Q: The target is adenylate kinase from Enterobacterales: MIHNTAIHLLGASGSGTTSVGRQLETLSGIRHFDTDNFYWQDSSVPYSHPRPESDRKKLLLEALPESGAWVLSGSLCGWGDFLIPRFNLVIWLRVDQNLRMERLRERETERYGSAIYPGGNMWQKSQIFLNWAEAYDSDVEVSRNAQKHADWLKKIACPVFIISNNDAIEETVNVIMGKLGTYTDNA

The starting minibinder is: MDIEELIEKLASASREEVEENYEEWYEILAEKFGEYAEEKDDDSFEMASGAFDRLFELRKKYLESQ

This is the structural model for those sequences.
């Protein structure tokens, strides 16, 4: 049984933080939470209004277990520093840029179908999104970029690992589980 | 019409209302989505993306019902 272990997963869009978090829950019973469920108010229009920060904090503190094992996927940059003392392990998931963009294009096709091909009625939106997502590794002026994640990670006192998610998700989960065994034994 | 007003309309819009206004609402969202991407305003960028998703879903449902 994995004892009191709080894990944070962060990474670029298309890096697989939510998918890895879900797989950890499926394979090991580590409870999975995602920041988007706390950041945004419920609405029939997704992402219509951010919750006030005090509400985000209250909901997170009420939902996250005081003991046991859990994983929180998603970004805390700019709003979630209050959780930093809770984490035992932070993982920065990285994916080769070309592979990450291929995965994002596949996700867009699965979601919108032919509407995102040239001439389709979602094509322009999809192109803007993909260009925004591509900037993560190179454009220091975008708010979600690798440098801003690296800078935020300097605030973290617990162990931080950079873990590749270029292969099968099961391999990534196995690497994470190995790190958990190492760190829980050393406490 | 500003984007906040459009989001309120999308929250309660019927499929027929979306189809009647699709090109106008799409153009508003496309312009704002591009602006927010350039301004590095991630919250507004996500908000506009969610509005696109609602617009797409309602129009898709309208077309499927015809």

A: All structures and outcomes here are computed, not measured, with each effect judged by comparing predicted interfaces.

Q: What does replacing the binder's Glu38 with Lys do?

A: The candidate ranks higher and becomes the incumbent. Glu38, in helix 2, has no stable partner, and lysine only grazes the target's Glu141. A positive charge may suit that acidic neighbor, though the contact evidence is thin.

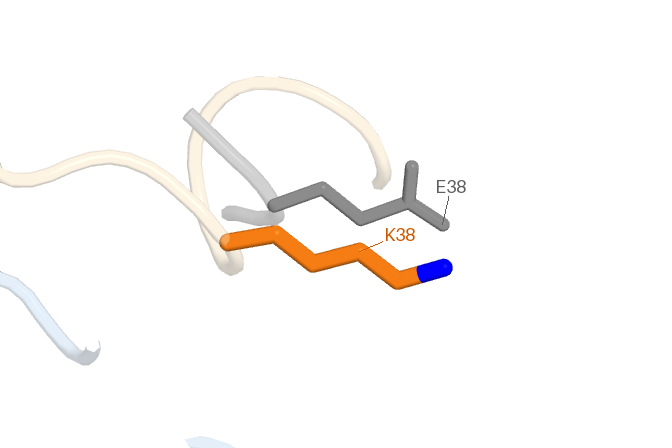
Glu38 to Lys, with the old side chain gray and the new orange; target residues, otherwise blue, are too distant to appear. In every panel, a dashed line is a polar contact in that particular model; only those that persist from model to model count as bonds in the text.

Q: What about Asp43 to Tyr, in helix 3?

A: It ranks lower. Aspartate hydrogen-bonds to the target's Tyr39 and rests against Tyr39, Trp40 and Pro50. Tyrosine leaves Pro50 and bonds to the target's Trp79 instead, apparently a poor exchange.

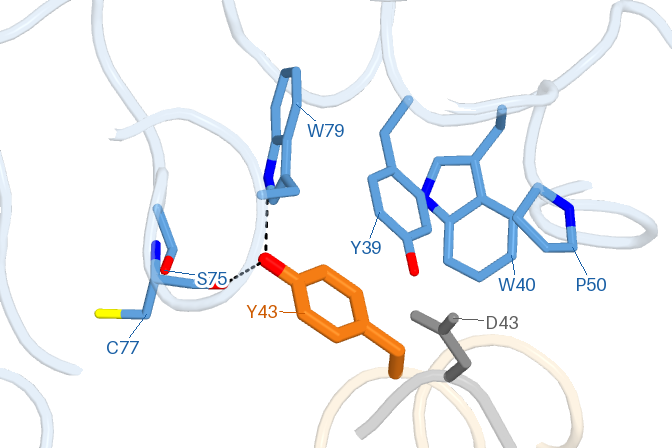
Asp43 to Tyr, near target Tyr39, Trp40, Pro50 and Trp79.

Q: And Phe56 to Glu, in the same helix?

A: This is predicted to be helpful and is kept. Phenylalanine touches the target's Tyr112, Ala115 and Met122, while glutamate retains only Met122. The binder's Arg59 gains contact with target Asn121, but other packing is lost, so the contacts do not readily explain the gain.

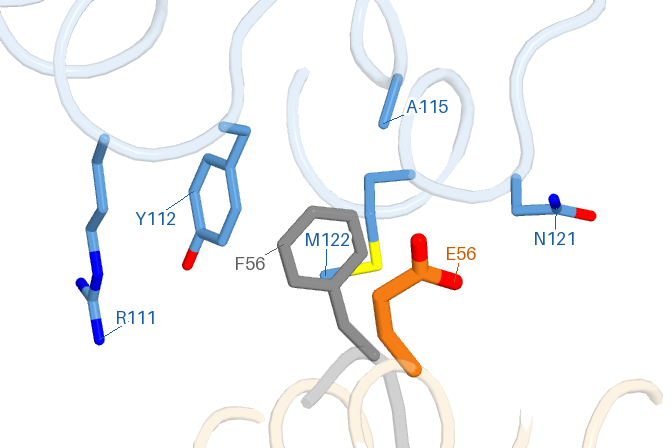
Phe56 to Glu, near target Tyr112, Ala115, Asn121 and Met122.

Q: How does Asp43 to Leu fare?

A: It ranks far lower. Leucine still meets the target's Trp40 and Pro50 but cannot hydrogen-bond to Tyr39. Tyrosine also loses that bond, suggesting that this aromatic patch favors a small polar partner.

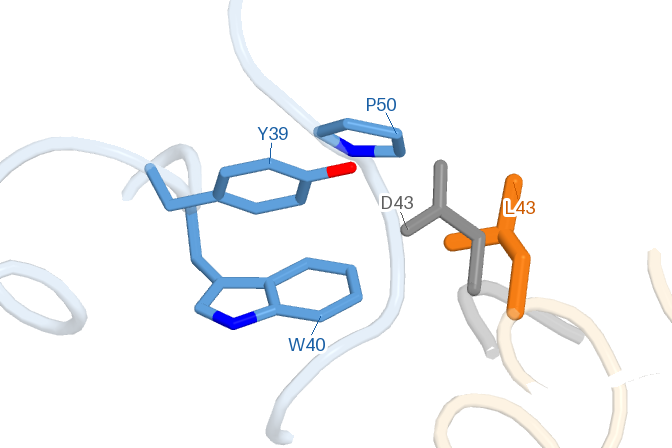
Asp43 to Leu, beside target Tyr39, Trp40 and Pro50.

Q: What happens with Ser49 to Gln, midway along helix 3?

A: The replacement is predicted to be very harmful. Serine hydrogen-bonds to the target's Lys125, whereas glutamine lies against Phe129. The binder's Asp53 also loses its salt bridge to Lys125, so the longer side chain may disrupt a polar network.

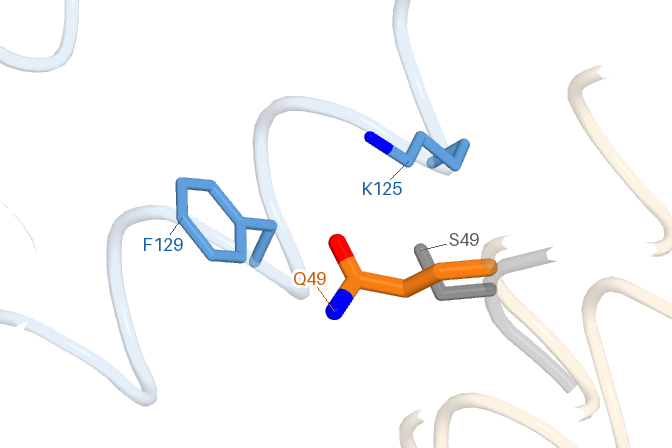
Ser49 to Gln, with target Lys125 and Phe129.

Q: And Tyr26 to Leu, in helix 2?

A: That candidate ranks lower. Tyrosine hydrogen-bonds to the backbone of the target's Asn121, while leucine, lacking a hydroxyl, merely touches that residue. Hydrogen bonds to target Lys125 and Ser143 also disappear, so the cost may not be purely local.

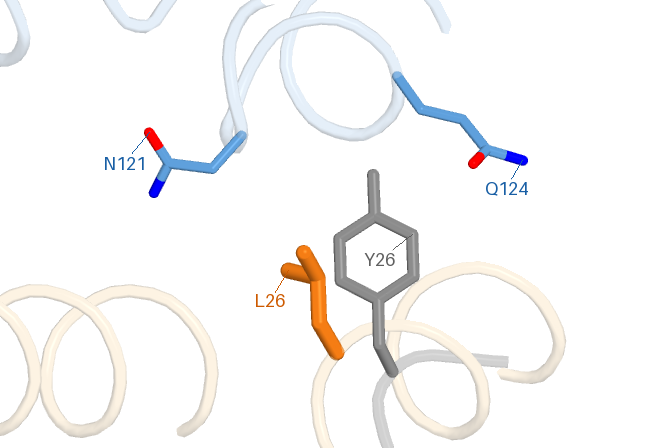
Tyr26 to Leu, near target Asn121 and Gln124.

Q: What does Phe45 to Met do?

A: It ranks much lower. From helix 3, phenylalanine nestles against the target's Phe129 and Trp132, but methionine reaches only Trp132. A broad, rigid ring probably spans the pair better than a flexible chain.

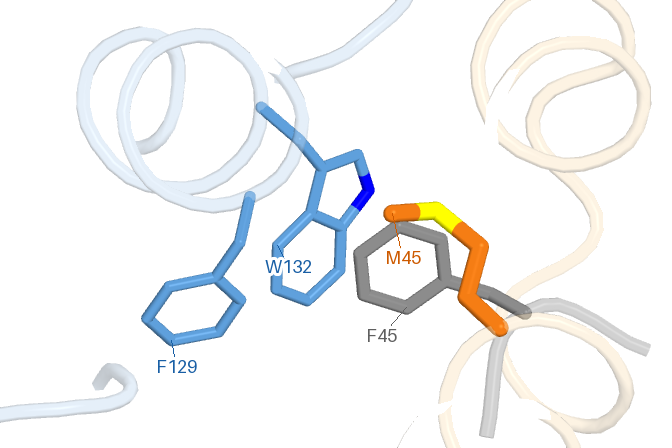
Phe45 to Met, beside target Phe129 and Trp132.

Q: How about Glu39 to Ser together with Asp42 to Glu?

A: The pair ranks higher and joins the incumbent. Loop position 39 keeps its backbone-to-backbone hydrogen bond with the target's Ser143. In helix 3, Glu42 gives up aspartate's hydrogen bond to Ser143 but still touches it, keeps the salt bridge to target Arg144, and adds packing against that arginine. The extra reach may help, though neither replacement can be credited alone.

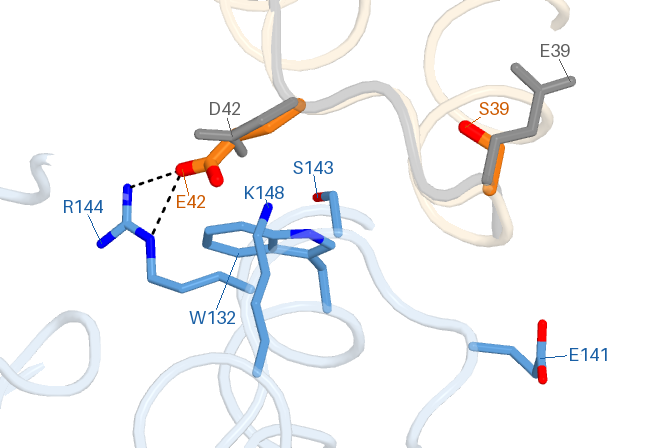
Glu39 to Ser and Asp42 to Glu, near target Glu141, Ser143 and Arg144.

Q: What of Glu56 to Ile with Arg59 to Phe, both in helix 3?

A: Together they are predicted to be very harmful. The positions still touch the target's Met122 and Asn121 respectively, but the binder shifts, its Tyr26 losing the bond to Asn121 and its Lys40 a salt bridge to target Glu141. Either hydrophobic replacement could be responsible.

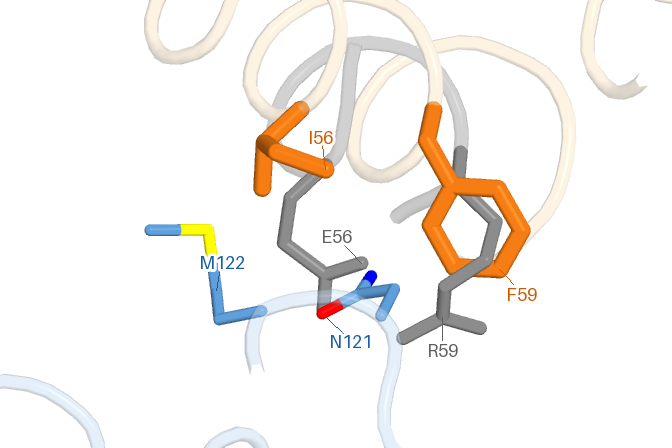
Glu56 to Ile and Arg59 to Phe, with target Asn121 and Met122.

Q: And Ala51 to Gln with Asp53 to Ser, on that same helix?

A: This candidate ranks far lower. Alanine only brushes the target's Val45 and Pro46, and glutamine adds a hydrogen bond to Ser48. Serine keeps aspartate's bond to target Tyr112 but forfeits the salt bridges to Arg111 and Lys125. The missing charge is a plausible cause, though it is not isolated.

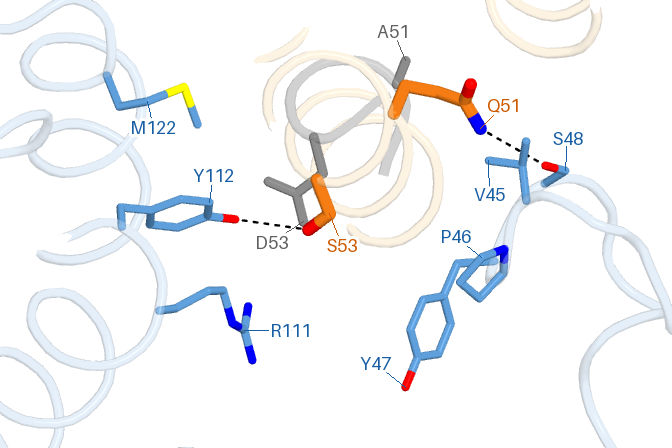
Ala51 to Gln and Asp53 to Ser, near target Val45, Ser48, Arg111 and Tyr112.

Q: Where does Phe45 to Ile rank?

A: Much lower than the incumbent. Like methionine, isoleucine holds the target's Trp132 and loses Phe129. Being hydrophobic seems insufficient here without the ring's shape.

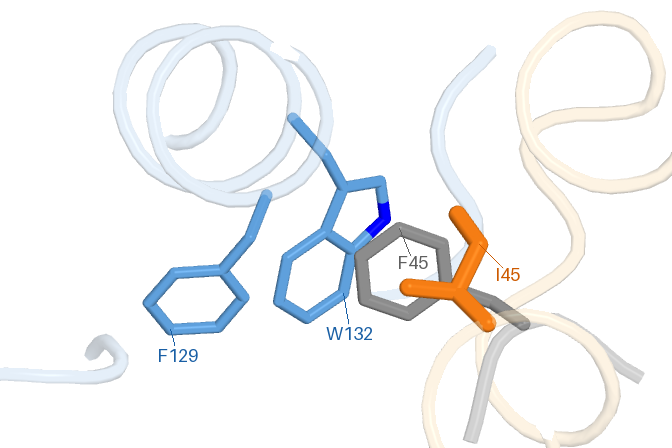
Phe45 to Ile, beside target Phe129 and Trp132.

Q: What about Ala37 to Phe with Met47 to Leu?

A: The combination is predicted to be strongly harmful. In helix 2, alanine touches the target's Trp132, and phenylalanine adds Asn131, Val142 and a backbone bond to Ser143. In helix 3, leucine keeps target Trp40 but trades Ser48 for Pro50. The binder moves and its Ile7 loses its packing, perhaps because the added bulk needs room, though either replacement may contribute.

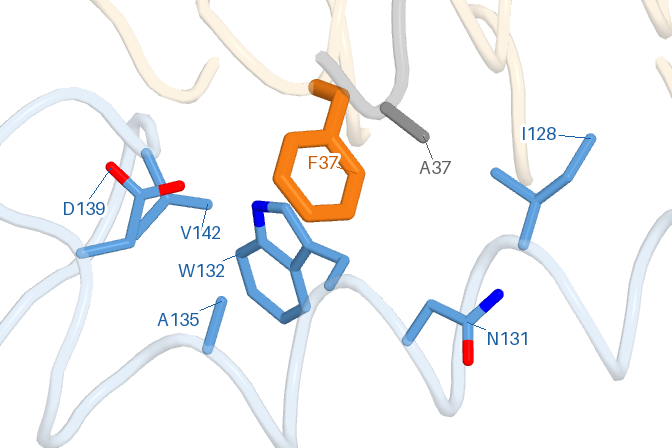
Ala37 to Phe, near target Asn131, Trp132 and Val142.

Q: And Phe45 to Met combined with Arg59 to Tyr?

A: It ranks far lower. Methionine again loses the target's Phe129, and tyrosine only skims Asn121, where arginine rested. Phe45 to Met is very harmful alone in the earlier prediction, so it may account for much of this drop.

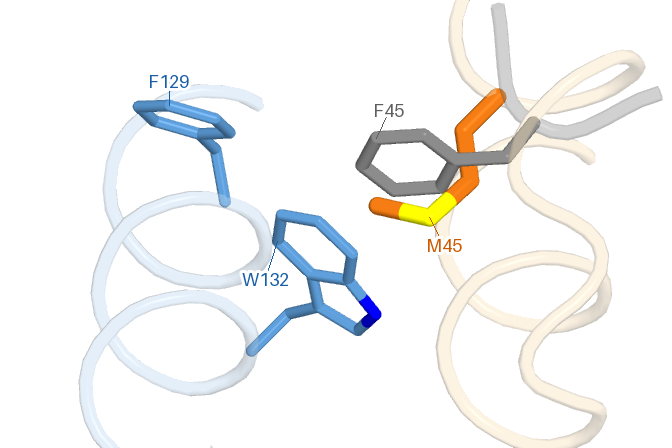
Phe45 to Met in the paired candidate, with target Phe129 and Trp132.

Q: How does Gly50 to Asp with Arg59 to Gln do?

A: This pair ranks much lower. Glycine, in helix 3, lightly contacts the target's loop from Val45 to Tyr47, while aspartate presses on Tyr47 and hydrogen-bonds to Trp40. Glutamine turns packing against target Asn121 into a hydrogen bond. The binder's Ile7 changes partners and its Ser39 loses the backbone bond, which might reflect crowding at position 50, although the two effects cannot be separated.

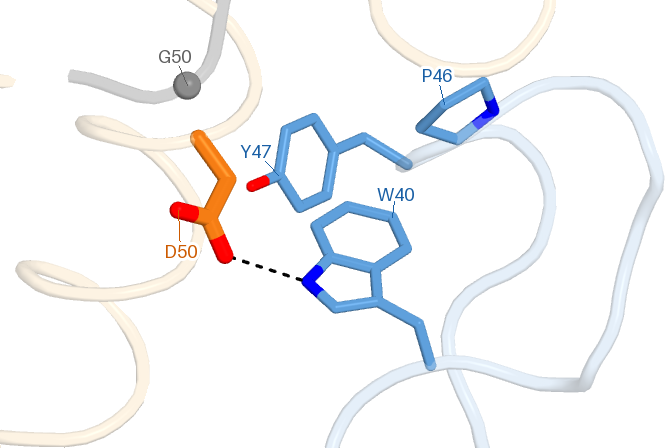
Gly50 to Asp, beside target Trp40, Pro46 and Tyr47.

Q: What does Ile7 to Thr do, in helix 1?

A: It is predicted to be harmless, ranking about level, so the incumbent stays. Both residues lie against the target's Val45 and Ser48, suggesting that a smaller branched side chain suffices.

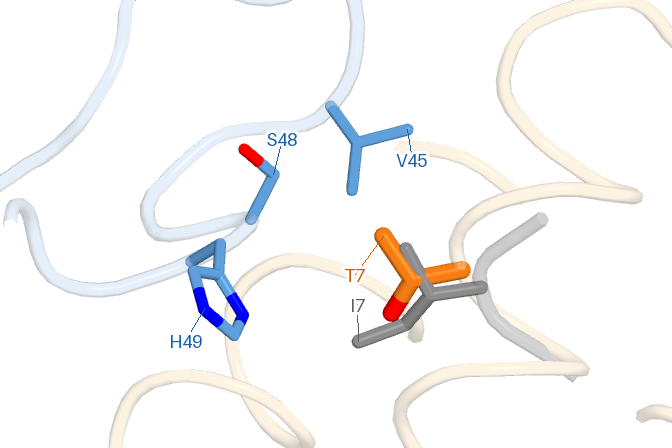
Ile7 to Thr, near target Val45, Ser48 and His49.

Q: And Glu56 to Lys?

A: The charge reversal ranks far lower. Lysine loses glutamate's contact with the target's Met122 and just reaches Arg111. Repulsion from that arginine is plausible, and a basic neighborhood would also fit glutamate outranking phenylalanine.

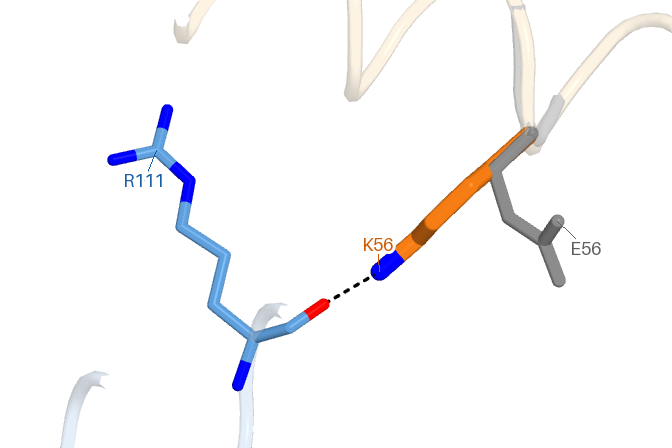
Glu56 to Lys near target Arg111, with the old binder overlaid on the new pose.

Q: What happens with Tyr22 to Ala, in helix 2?

A: The ranking is essentially unchanged, and the incumbent stands. Tyrosine hardly reaches the target's Asn121, and alanine has no lasting contact. The binder's Tyr26 also exchanges its hydrogen bond to Asn121 for packing, so that bond appears dispensable here.

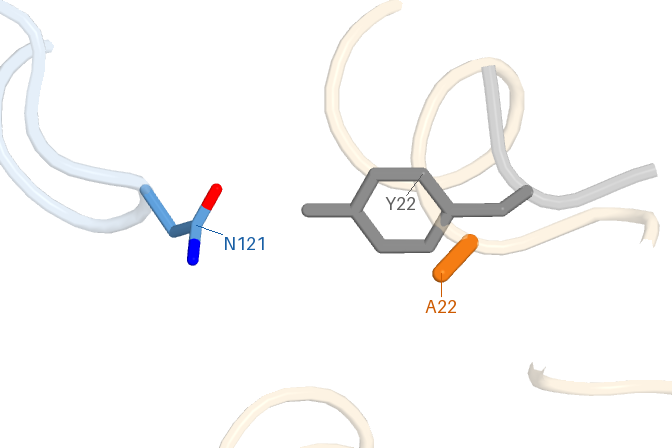
Tyr22 to Ala, with target Asn121.

Q: Which candidate is best overall?

A: The one carrying Glu38 to Lys, Glu39 to Ser, Asp42 to Glu and Phe56 to Glu. It ranks far higher than the start, with a confidently predicted interface.

Its sequence is: MDIEELIEKLASASREEVEENYEEWYEILAEKFGEYAKSKDEDSFEMASGAFDRLEELRKKYLESQ

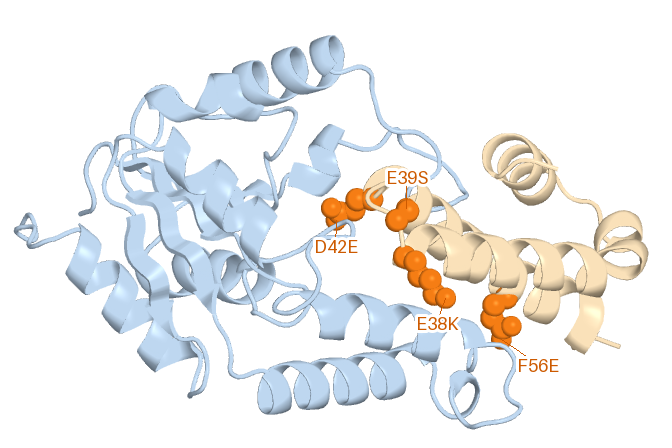
The final complex, with the target pale blue, the binder pale orange and the replaced side chains as orange spheres.

Q: What does this target want from a binder?

A: The predictions favor an interface carried mainly by helix 3. Single replacements support an aromatic Phe45 across the target's Phe129 and Trp132, a short, polar Asp43 bonded to target Tyr39, a small Ser49 bonded to target Lys125, and glutamate at 56. In helix 2, they favor tyrosine at 26 and lysine at 38.

Paired replacements suggest, less firmly, keeping acids at 53 and 42 opposite the target's Arg111, Lys125 and Arg144, small residues at 37 and 50, and the loop's backbone bond to target Ser143. Binder positions 7 and 22 tolerate smaller side chains. The predictions argue against losing the ring at 45, placing a positive charge at 56, or adding bulk at 43 and 49, even when it brings new contacts.